Target, phosphatidylglycerophosphatase and protein-tyrosine phosphatase 1 from Rhabditida: MFSLIAFYPSLGYNILRNYLQSSKWPWYSRVDDIVIQGALPFRSMLDELINTENVGGVVCCTEEFETKAVWSALTRDDWAQHQVAFHEIPMKDFVGSSSRPEIEKAIDFIRIVGKQGKSVYVHCKAGRTRSTTLVVCYLMEKNNWMPNVAFEYLRTKRPHTLLRSTHWRTVNEYRRFLDHERSSKQP

Starting nanobody: QVQLQESGGGLVQSGGSLRLSCAASRNIDDFGSMGWYRQAPGNQRELVASITRDGTTNYVDSVKGRFTISRDIAENTVYLQMNSLNPEDTAVYYCKGLYSGKRTTIAYWGKGTQVTVSS

Modelled complex:
Amino acid sequence: MFSLIAFYPSLGYNILRNYLQSSKWPWYSRVDDIVIQGALPFRSMLDELINTENVGGVVCCTEEFETKAVWSALTRDDWAQHQVAFHEIPMKDFVGSSSRPEIEKAIDFIRIVGKQGKSVYVHCKAGRTRSTTLVVCYLMEKNNWMPNVAFEYLRTKRPHTLLRSTHWRTVNEYRRFLDHERSSKQP
Amino acid sequence: QVQLQESGGGLVQSGGSLRLSCAASRNIDDFGSMGWYRQAPGNQRELVASITRDGTTNYVDSVKGRFTISRDIAENTVYLQMNSLNPEDTAVYYCKGLYSGKRTTIAYWGKGTQVTVSS
Repeated sequence: MFSLIAFYPSLGYNILRNYLQSSKWPWYSRVDDIVIQGALPFRSMLDELINTENVGGVVCCTEEFETKAVWSALTRDDWAQHQVAFHEIPMKDFVGSSSRPEIEKAIDFIRIVGKQGKSVYVHCKAGRTRSTTLVVCYLMEKNNWMPNVAFEYLRTKRPHTLLRSTHWRTVNEYRRFLDHERSSKQP
Repeated sequence: QVQLQESGGGLVQSGGSLRLSCAASRNIDDFGSMGWYRQAPGNQRELVASITRDGTTNYVDSVKGRFTISRDIAENTVYLQMNSLNPEDTAVYYCKGLYSGKRTTIAYWGKGTQVTVSS
């Protein structure tokens, strides 16, 4: 209930902001040849995402109530109807020690879809915080970048991107995981 | 390890019919969606028809009324009935399945079957 009270006004703000300032506040931005990061996608965006942006997979970071509360929002079944693969992340805020395995699974999904020549739309409600954590981890793993390099690269693509202190903790923990994996595999 | 195997392709005269089959190595009810694609030489692979777990179908405009996608859960097979074929339907036809895990779907492709329509 409390989350729904804040959800609708904040969604209305995002829609109005995008309508008035679309050149500065795009609903989504392409990050690289595979990943697109954005806000909650609507059914009206299907043709553009599938046919123009070549989306073949979606990573959904939104809570179920956020998706169900918007009748025009795309659901898992809507994506399946258009032959688009779907991955759901169970961690709400990407904090705590259990975040790493779920981030790793999401990055594996992105990699698989990318190998099939398709793009992946990664989103949360506004496309700023939860999806940013995942995309930064993806960039660190793909390019073997330090966290600050990955984040600054992402800001060149999506300037309004945010990471808060708890999400920086998650990102830094993921970097340490990647470093440990590399040292474990070296002869 | 999901495998999809197409069959039923071949040579047919214009105006003829073919029925393609796609046998799955897993229960087809575990797929959120299954579809048929085709690729003619020099072209990109295009969706022809799809069917969801609940039976909702979708067709590209060029095949509406001529092609029918269906599935048989007992046989673990998805079919594409192709009627009133014309030479423009000549292509390699591929089966694709979106296999549904609890939180993720994975796309699997068959190896394709050739359909050739002579004038």

The site centres on a target strand running from Ala85 to Glu88, flanked by Gln83, Val84 and Pro90 in loops. Helices contribute Arg76, Ala80 and Gln81, along with Phe109, Ile112 and Gln116. The nanobody's CDR3 pairs with the strand, backbone to backbone, while its Ser33, Tyr37, Ser50, Lys96 and Leu98 gather around the target's Gln83.

All the structures and binding outcomes here come from a model, and none has been measured. Numbering is sequential along each chain, with no antibody scheme, and every change is in the binder.

## Mutant 1: Tyr99→Ile

Tyr99, in CDR3, has no lasting contact with the target. With Tyr99→Ile, binding is predicted to be maintained, and the starting design stays. Isoleucine finds no partner either, so this side chain probably matters little, although the binder's Trp109 now meets the target's Gln116.

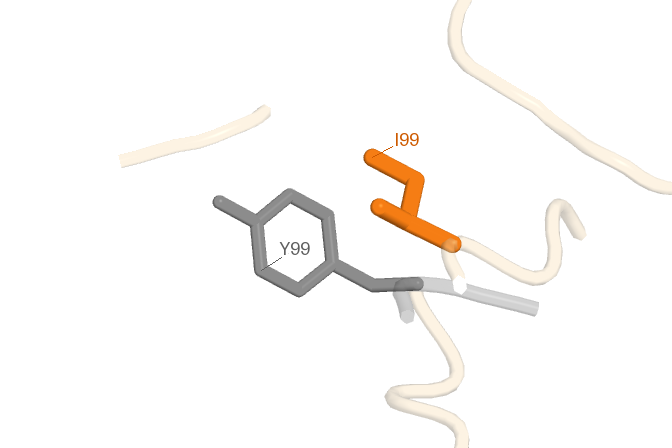
Tyr99→Ile, with no target residue near enough to draw; in the close-ups, old side chains are gray, new ones orange and target residues blue. These views use one predicted model apiece and draw its polar contacts as dashes; only those that persist from model to model count as bonds in the text.

## Mutant 2: Leu98→Met

Leu98, in CDR3, lies against the target's Gln83, Val84 and Ala85. With methionine, the modelled complex seems far more loosely bound. No reliable pose emerges, so there are no new contacts to read. Leucine's compact branch may fill this spot in a way that a flexible, unbranched chain cannot.

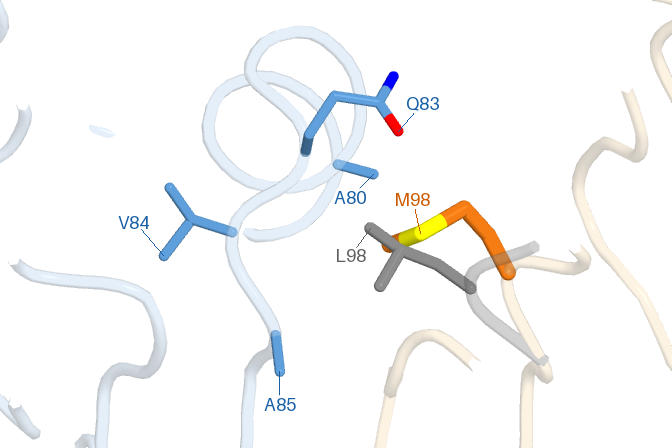
Leu98→Met beside target Ala80, Gln83, Val84 and Ala85.

## Mutant 3: Gly101→Ala and Thr104→Ile

In CDR3, Gly101 hydrogen-bonds through its backbone to the target's Arg76, and Thr104 both touches and hydrogen-bonds to the target's His87. Per the model, binding moves sharply downward. Ala101 keeps the backbone bond, while Ile104 rests against the target's His87 and Phe109 but has no hydroxyl to bond with. The cost could be that missing bond, the loss of glycine's backbone freedom, or both.

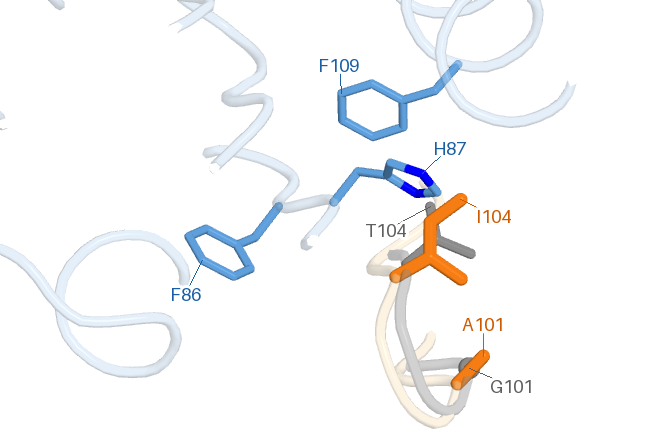
Thr104→Ile and Gly101→Ala with target Phe86, His87 and Phe109.

## Mutant 4: Met34→His and Thr52→Ser

Met34, in CDR1, only grazes the target's Gln83, and Thr52, in CDR2, leans on the target's Gln81. Relative to the starting design, the pair is predicted to favor complex formation, and both changes are carried forward. His34 and Ser52 touch just what their predecessors did, so the contacts neither explain the gain nor say which change supplies it.

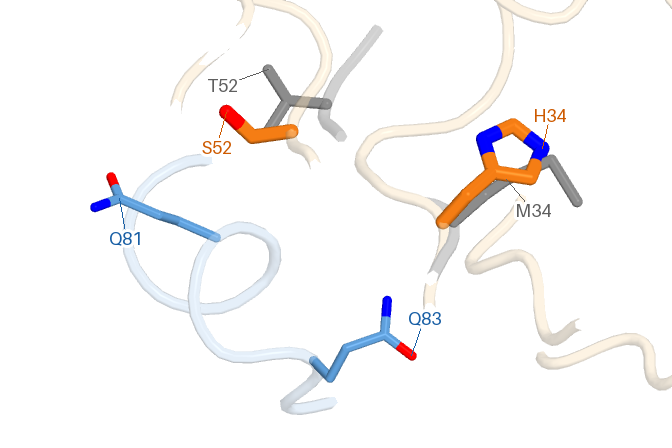
Thr52→Ser and Met34→His near target Gln81 and Gln83.

## Mutant 5: Lys102→Arg

Lys102, in CDR3, hydrogen-bonds to the target's Arg76 through its backbone. Predicted affinity is essentially unchanged, and lysine stays. Arginine makes the same bond and carries the same charge, which presumably leaves the target little to tell apart.

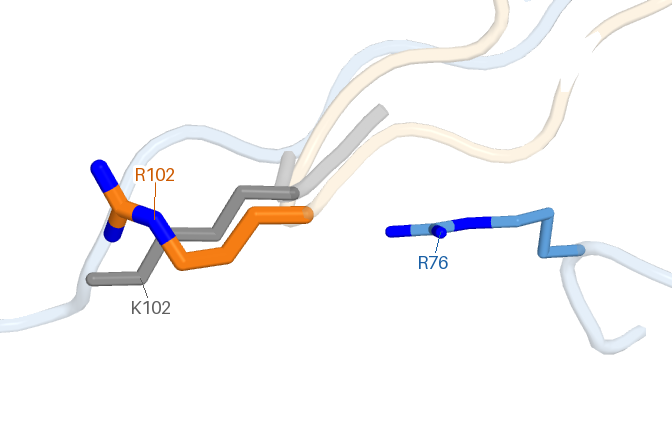
Lys102→Arg beside target Arg76.

## Mutant 6: Gly32→Ala

Gly32, in CDR1, sits at the very edge of contact with the target's Ala80. The computed outcome is a gain in binding, and this becomes the best design so far.

Ala32 is no more engaged than glycine, but contacts shift elsewhere. The binder's Ser52 and Asn58 release the target's Gln81, while its Ser50, Arg103 and Ala107 pick up the target's Gln83, Glu88 and Gln116, respectively. The effect looks indirect: perhaps the methyl group steadies CDR1 and reseats the nanobody a little.

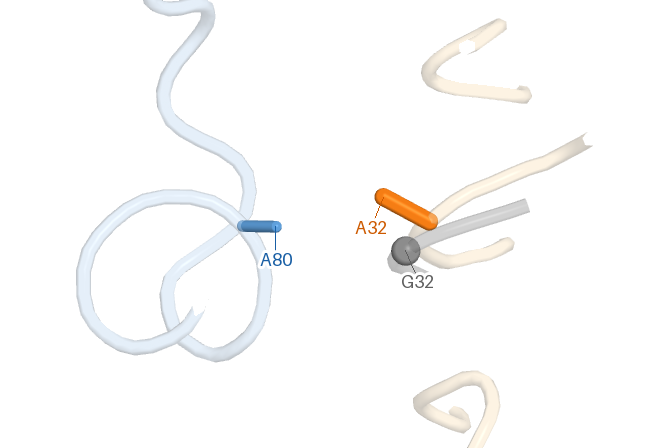
Gly32→Ala near target Ala80.

## Mutant 7: Lys96→Met and Ala107→Val

In CDR3, Lys96 hydrogen-bonds to the backbone of the target's Gln83, and the backbone of Ala107 bonds to the target's Gln116. With both changes applied, predicted binding is greatly reduced.

Met96 has no stable partner, while Val107 keeps its backbone bond and reaches Gln83. The pose shifts, and although CDR3 gains contacts with the target's Arg76 and Phe109, the binder's Ser33 and Tyr37 lose their hydrogen bonds to Gln83. Removing lysine's amine may undo this polar cluster, though valine's bulk could also disturb it.

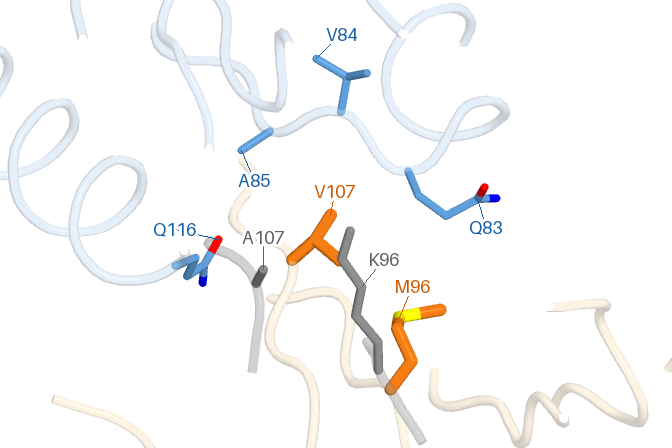
Ala107→Val and Lys96→Met with target Gln83, Val84, Ala85 and Gln116.

## Mutant 8: Ala107→Thr

Here Ala107, with its backbone bond to the target's Gln116, changes alone. The modelled complex seems more loosely bound. Threonine touches Gln116, but the hydrogen bond is gone. Valine kept that bond in a shifted pose, so branching does not forbid it, but both mutants are consistent with a preference for a small side chain.

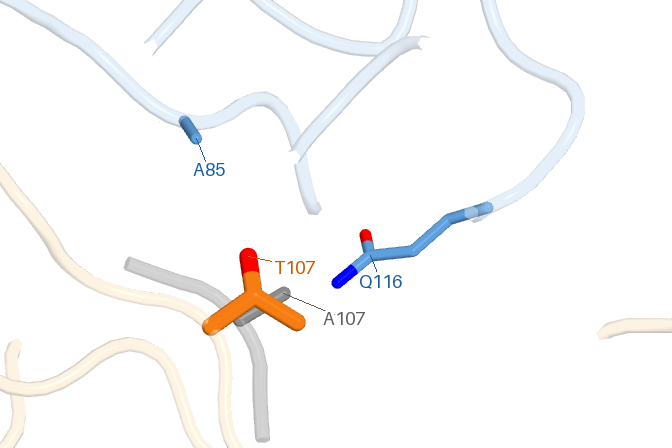
Ala107→Thr beside target Ala85 and Gln116.

## Mutant 9: Gly35→Lys

Gly35, in CDR1, just brushes the target's Gln83. Per the model, binding falls steeply. Lys35 makes no persistent contact, and the binder's Ser33 and Tyr37 lose their bonds to Gln83, which new CDR3 contacts fail to offset. Glycine probably leaves the room that the target's glutamine needs.

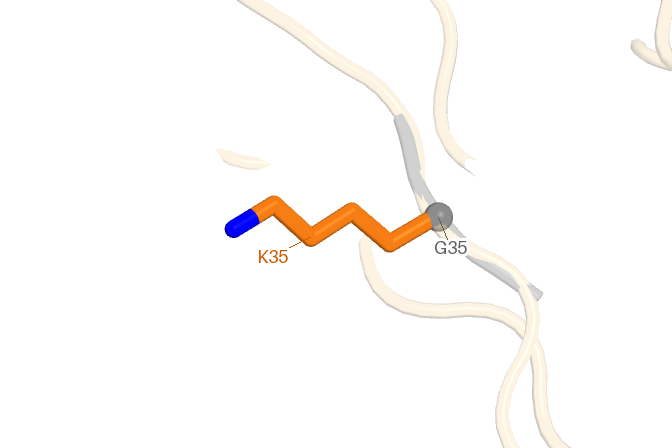
Gly35→Lys, with the old binder laid onto the new pose and no target residue near enough to draw.

## Mutant 10: Thr105→Ile

Thr105, in CDR3, touches the target's Arg76 and bonds to the backbone of the target's Phe86 through both its own backbone and its hydroxyl. Relative to the best design so far, isoleucine is predicted to favor complex formation, and it is carried forward.

The hydroxyl bond goes, but the strand pairing survives, and Ile105 nestles against both Arg76 and Phe86. The binder's Thr104 and Ile106 also reach the target's Phe109, and Ile106 its Ile112. Isoleucine keeps the β-branch that suits a strand, and the added nonpolar contact likely outweighs the lost bond.

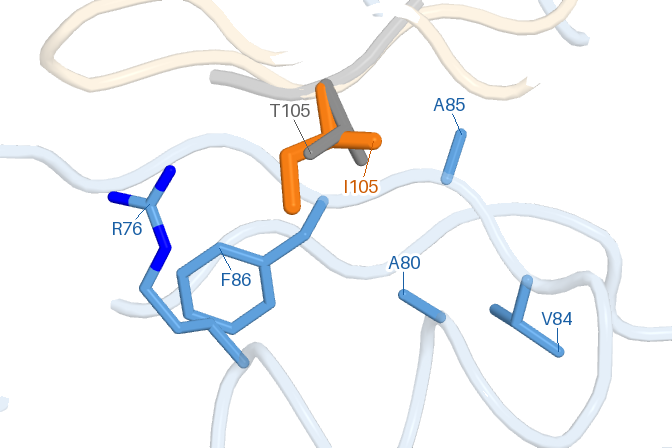
Thr105→Ile among target Arg76, Ala80, Val84, Ala85 and Phe86.

## Mutant 11: Ser100→Asp and Thr104→Ser

In CDR3, Ser100 hydrogen-bonds to the target's Arg76, while Thr104 bonds to the target's His87 and touches both it and Phe109. Predicted affinity is about the same, and neither change is kept.

Asp100 forms a salt bridge with Arg76 but comes close to the like charge of the target's Asp77, which now pairs with the binder's Arg53. Ser104 keeps the His87 bond and gives up the packing. The gains and losses may simply cancel.

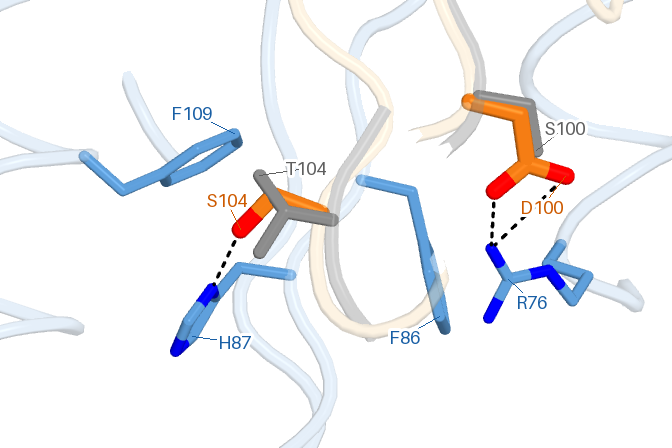
Thr104→Ser and Ser100→Asp with target Arg76, Phe86, His87 and Phe109.

## Mutant 12: Lys96→Arg and Gly101→Ser

Lys96 bonds to the backbone of the target's Gln83, and the backbone of Gly101 to the target's Arg76. The computed outcome is a loss of binding. Both bonds survive, but the binder's Tyr37 no longer lies against Gln83. Arginine's broad head may crowd that cluster, or position 101 may need glycine, as the earlier alanine mutant also hints.

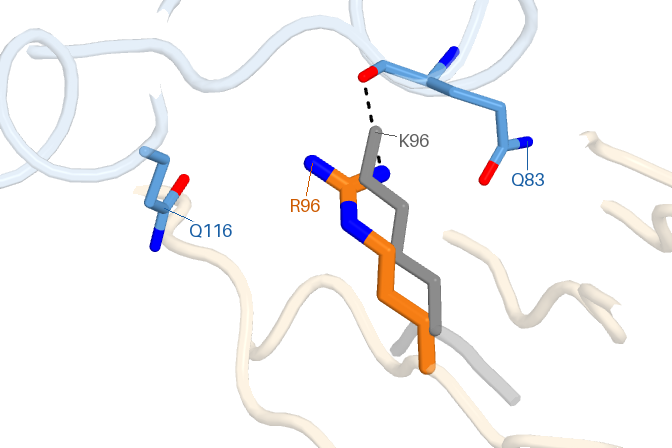
Lys96→Arg with target Gln83 and Gln116.

## Mutant 13: Ser33→Lys

Ser33, in CDR1, hydrogen-bonds to the target's Gln83 and to the backbone of its Ala80. With lysine, binding is predicted to be much weaker. Lys33 holds neither partner, and the binder's His34 and Tyr37 lose their bonds to Gln83 too. A short hydroxyl side chain can bridge these close neighbours, whereas lysine is probably too long to fit.

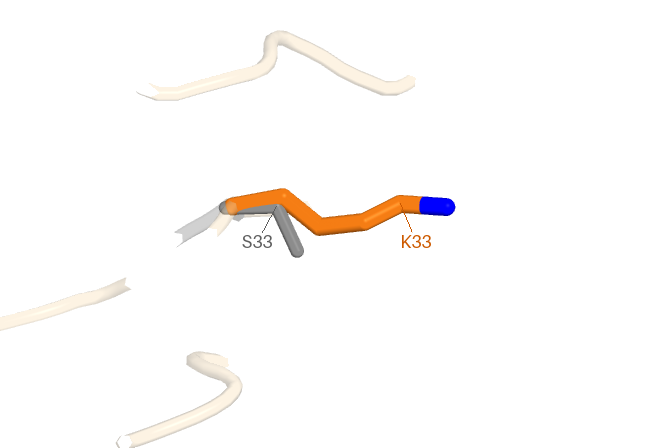
Ser33→Lys, with the old binder laid onto the new pose and no target residue close enough to show.

## Mutant 14: Lys96→Asp and Ile105→Met

Lys96 bonds to the backbone of the target's Gln83, while Ile105 pairs with the target's Phe86 and sits against it and Arg76. The modelled complex seems less tightly bound.

Asp96 bonds to Gln83 in a different way, and the binder's His34 and Tyr37 lose their bonds to it. Met105 keeps isoleucine's contacts and adds the target's Ala80. That makes aspartate the likelier culprit, though neither change is tested alone.

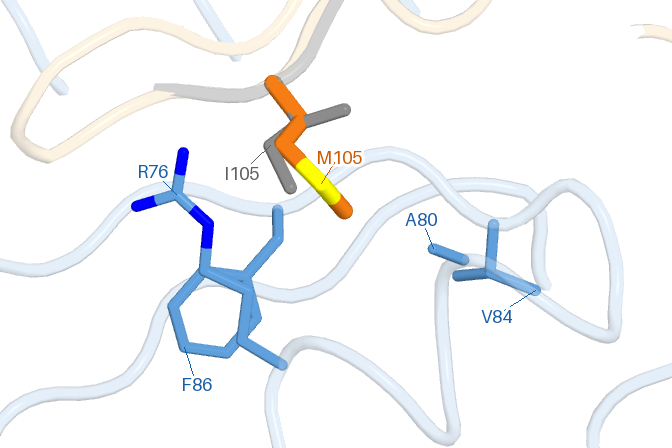
Ile105→Met among target Arg76, Ala80, Val84 and Phe86.

## Mutant 15: His34→Asn and Thr104→Asp

His34 by now has a backbone bond to the target's Gln83, and Thr104 bonds to the target's His87 and touches Phe109. Per the model, binding moves downward.

Asn34 hardly reaches Gln83. Asp104 still touches His87 and gains a backbone bond to the target's Arg76, but loses the His87 bond and the Phe109 contact. Together with the isoleucine and serine mutants, this suggests that position 104 prefers a hydroxyl, although each had a companion change.

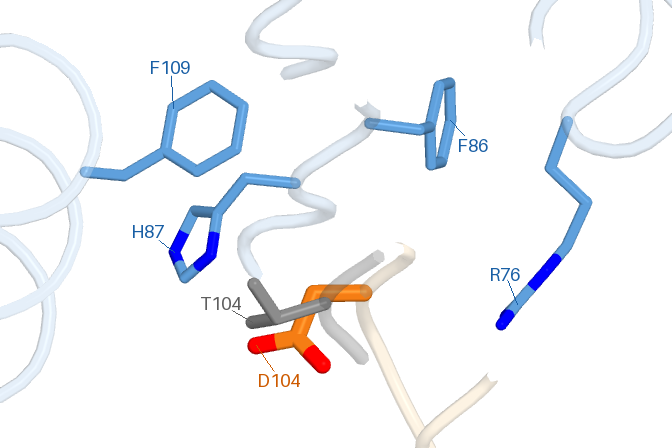
Thr104→Asp with target Arg76, Phe86, His87 and Phe109.

## Mutant 16: Gly35→Tyr

Gly35, with its faint contact to the target's Gln83, now takes an aromatic ring. This is predicted to strongly disfavor complex formation. Tyr35 finds no steady partner, and the binder's Ser33 and His34 lose their bonds to Gln83. Since lysine and tyrosine differ so much chemically, bulk is the likely common problem.

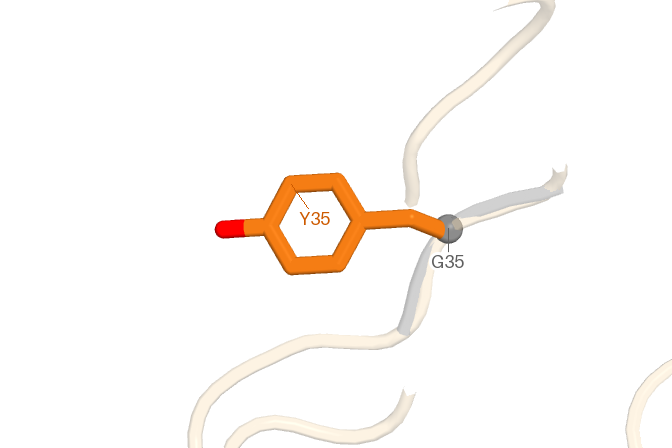
Gly35→Tyr, with the old binder laid onto the new pose and no target residue within drawing range.

## Mutant 17: His34→Met and Ile105→Gln

His34 holds the target's Gln83 through its backbone, and Ile105 lies against the target's Arg76 and Phe86. Predicted affinity is greatly reduced.

Met34 loses that backbone bond, and the binder's Tyr37 lets go of Gln83. Gln105 keeps the strand pairing and adds hydrogen bonds to Arg76, but no longer packs against Phe86. The new polar bonds apparently cannot make up for these losses, and either change could be responsible.

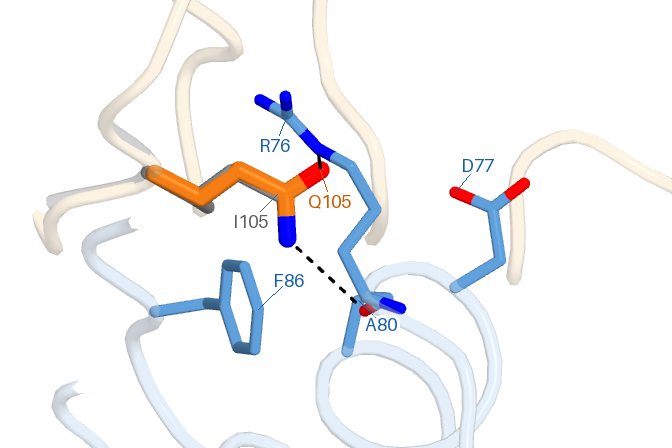
Ile105→Gln among target Arg76, Asp77, Ala80 and Phe86.

## The best design

The best design overall is mutant 10, which carries Gly32→Ala, Met34→His, Thr52→Ser and Thr105→Ile. It is predicted to bind far better than the start, with a confidently modelled interface.

Its sequence: QVQLQESGGGLVQSGGSLRLSCAASRNIDDFASHGWYRQAPGNQRELVASISRDGTTNYVDSVKGRFTISRDIAENTVYLQMNSLNPEDTAVYYCKGLYSGKRTIIAYWGKGTQVTVSS

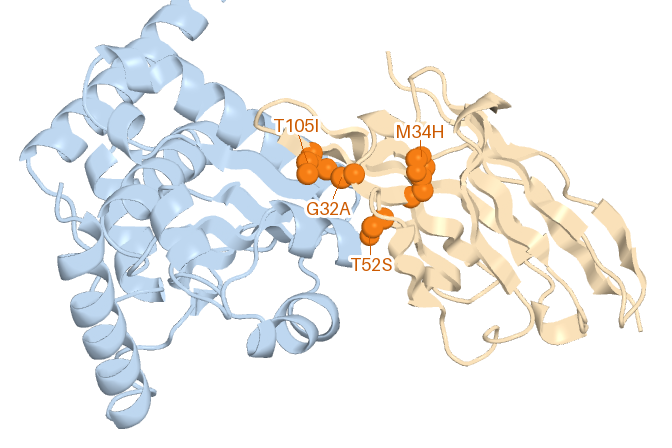
The whole final complex, with the target pale blue, the binder pale orange and the side chains that differ from the start as orange spheres.

## What this target wants

The predictions favor a close-fitting cradle for the target's Gln83. On the binder, that means a short hydroxyl at Ser33, hydrogen bonds from Tyr37 and Lys96, a branched hydrophobe at Leu98, and open space at Gly35. Alanine is favored at 32, and His34 and Ser52 are supported as a pair. Lysine is best retained at 96, although its replacements were only tried alongside other changes.

They also favor CDR3 paired with the target's strand at Phe86 and Glu88. Binder position 104 appears to want a hydroxyl for the target's His87, and 105 a nonpolar, β-branched side chain against the target's Arg76 and Phe86. The binder's Ile106 covers the target's Phe109 and Ile112, and a small Ala107 suits the backbone bond to Gln116. Glycine is the safer choice at 101, while 99 and 102 tolerate the substitutions tried.

The main things to avoid are long or bulky side chains at binder positions 33 and 35, methionine at 98, and new contacts gained at the expense of the hydrogen bonds around the target's Gln83.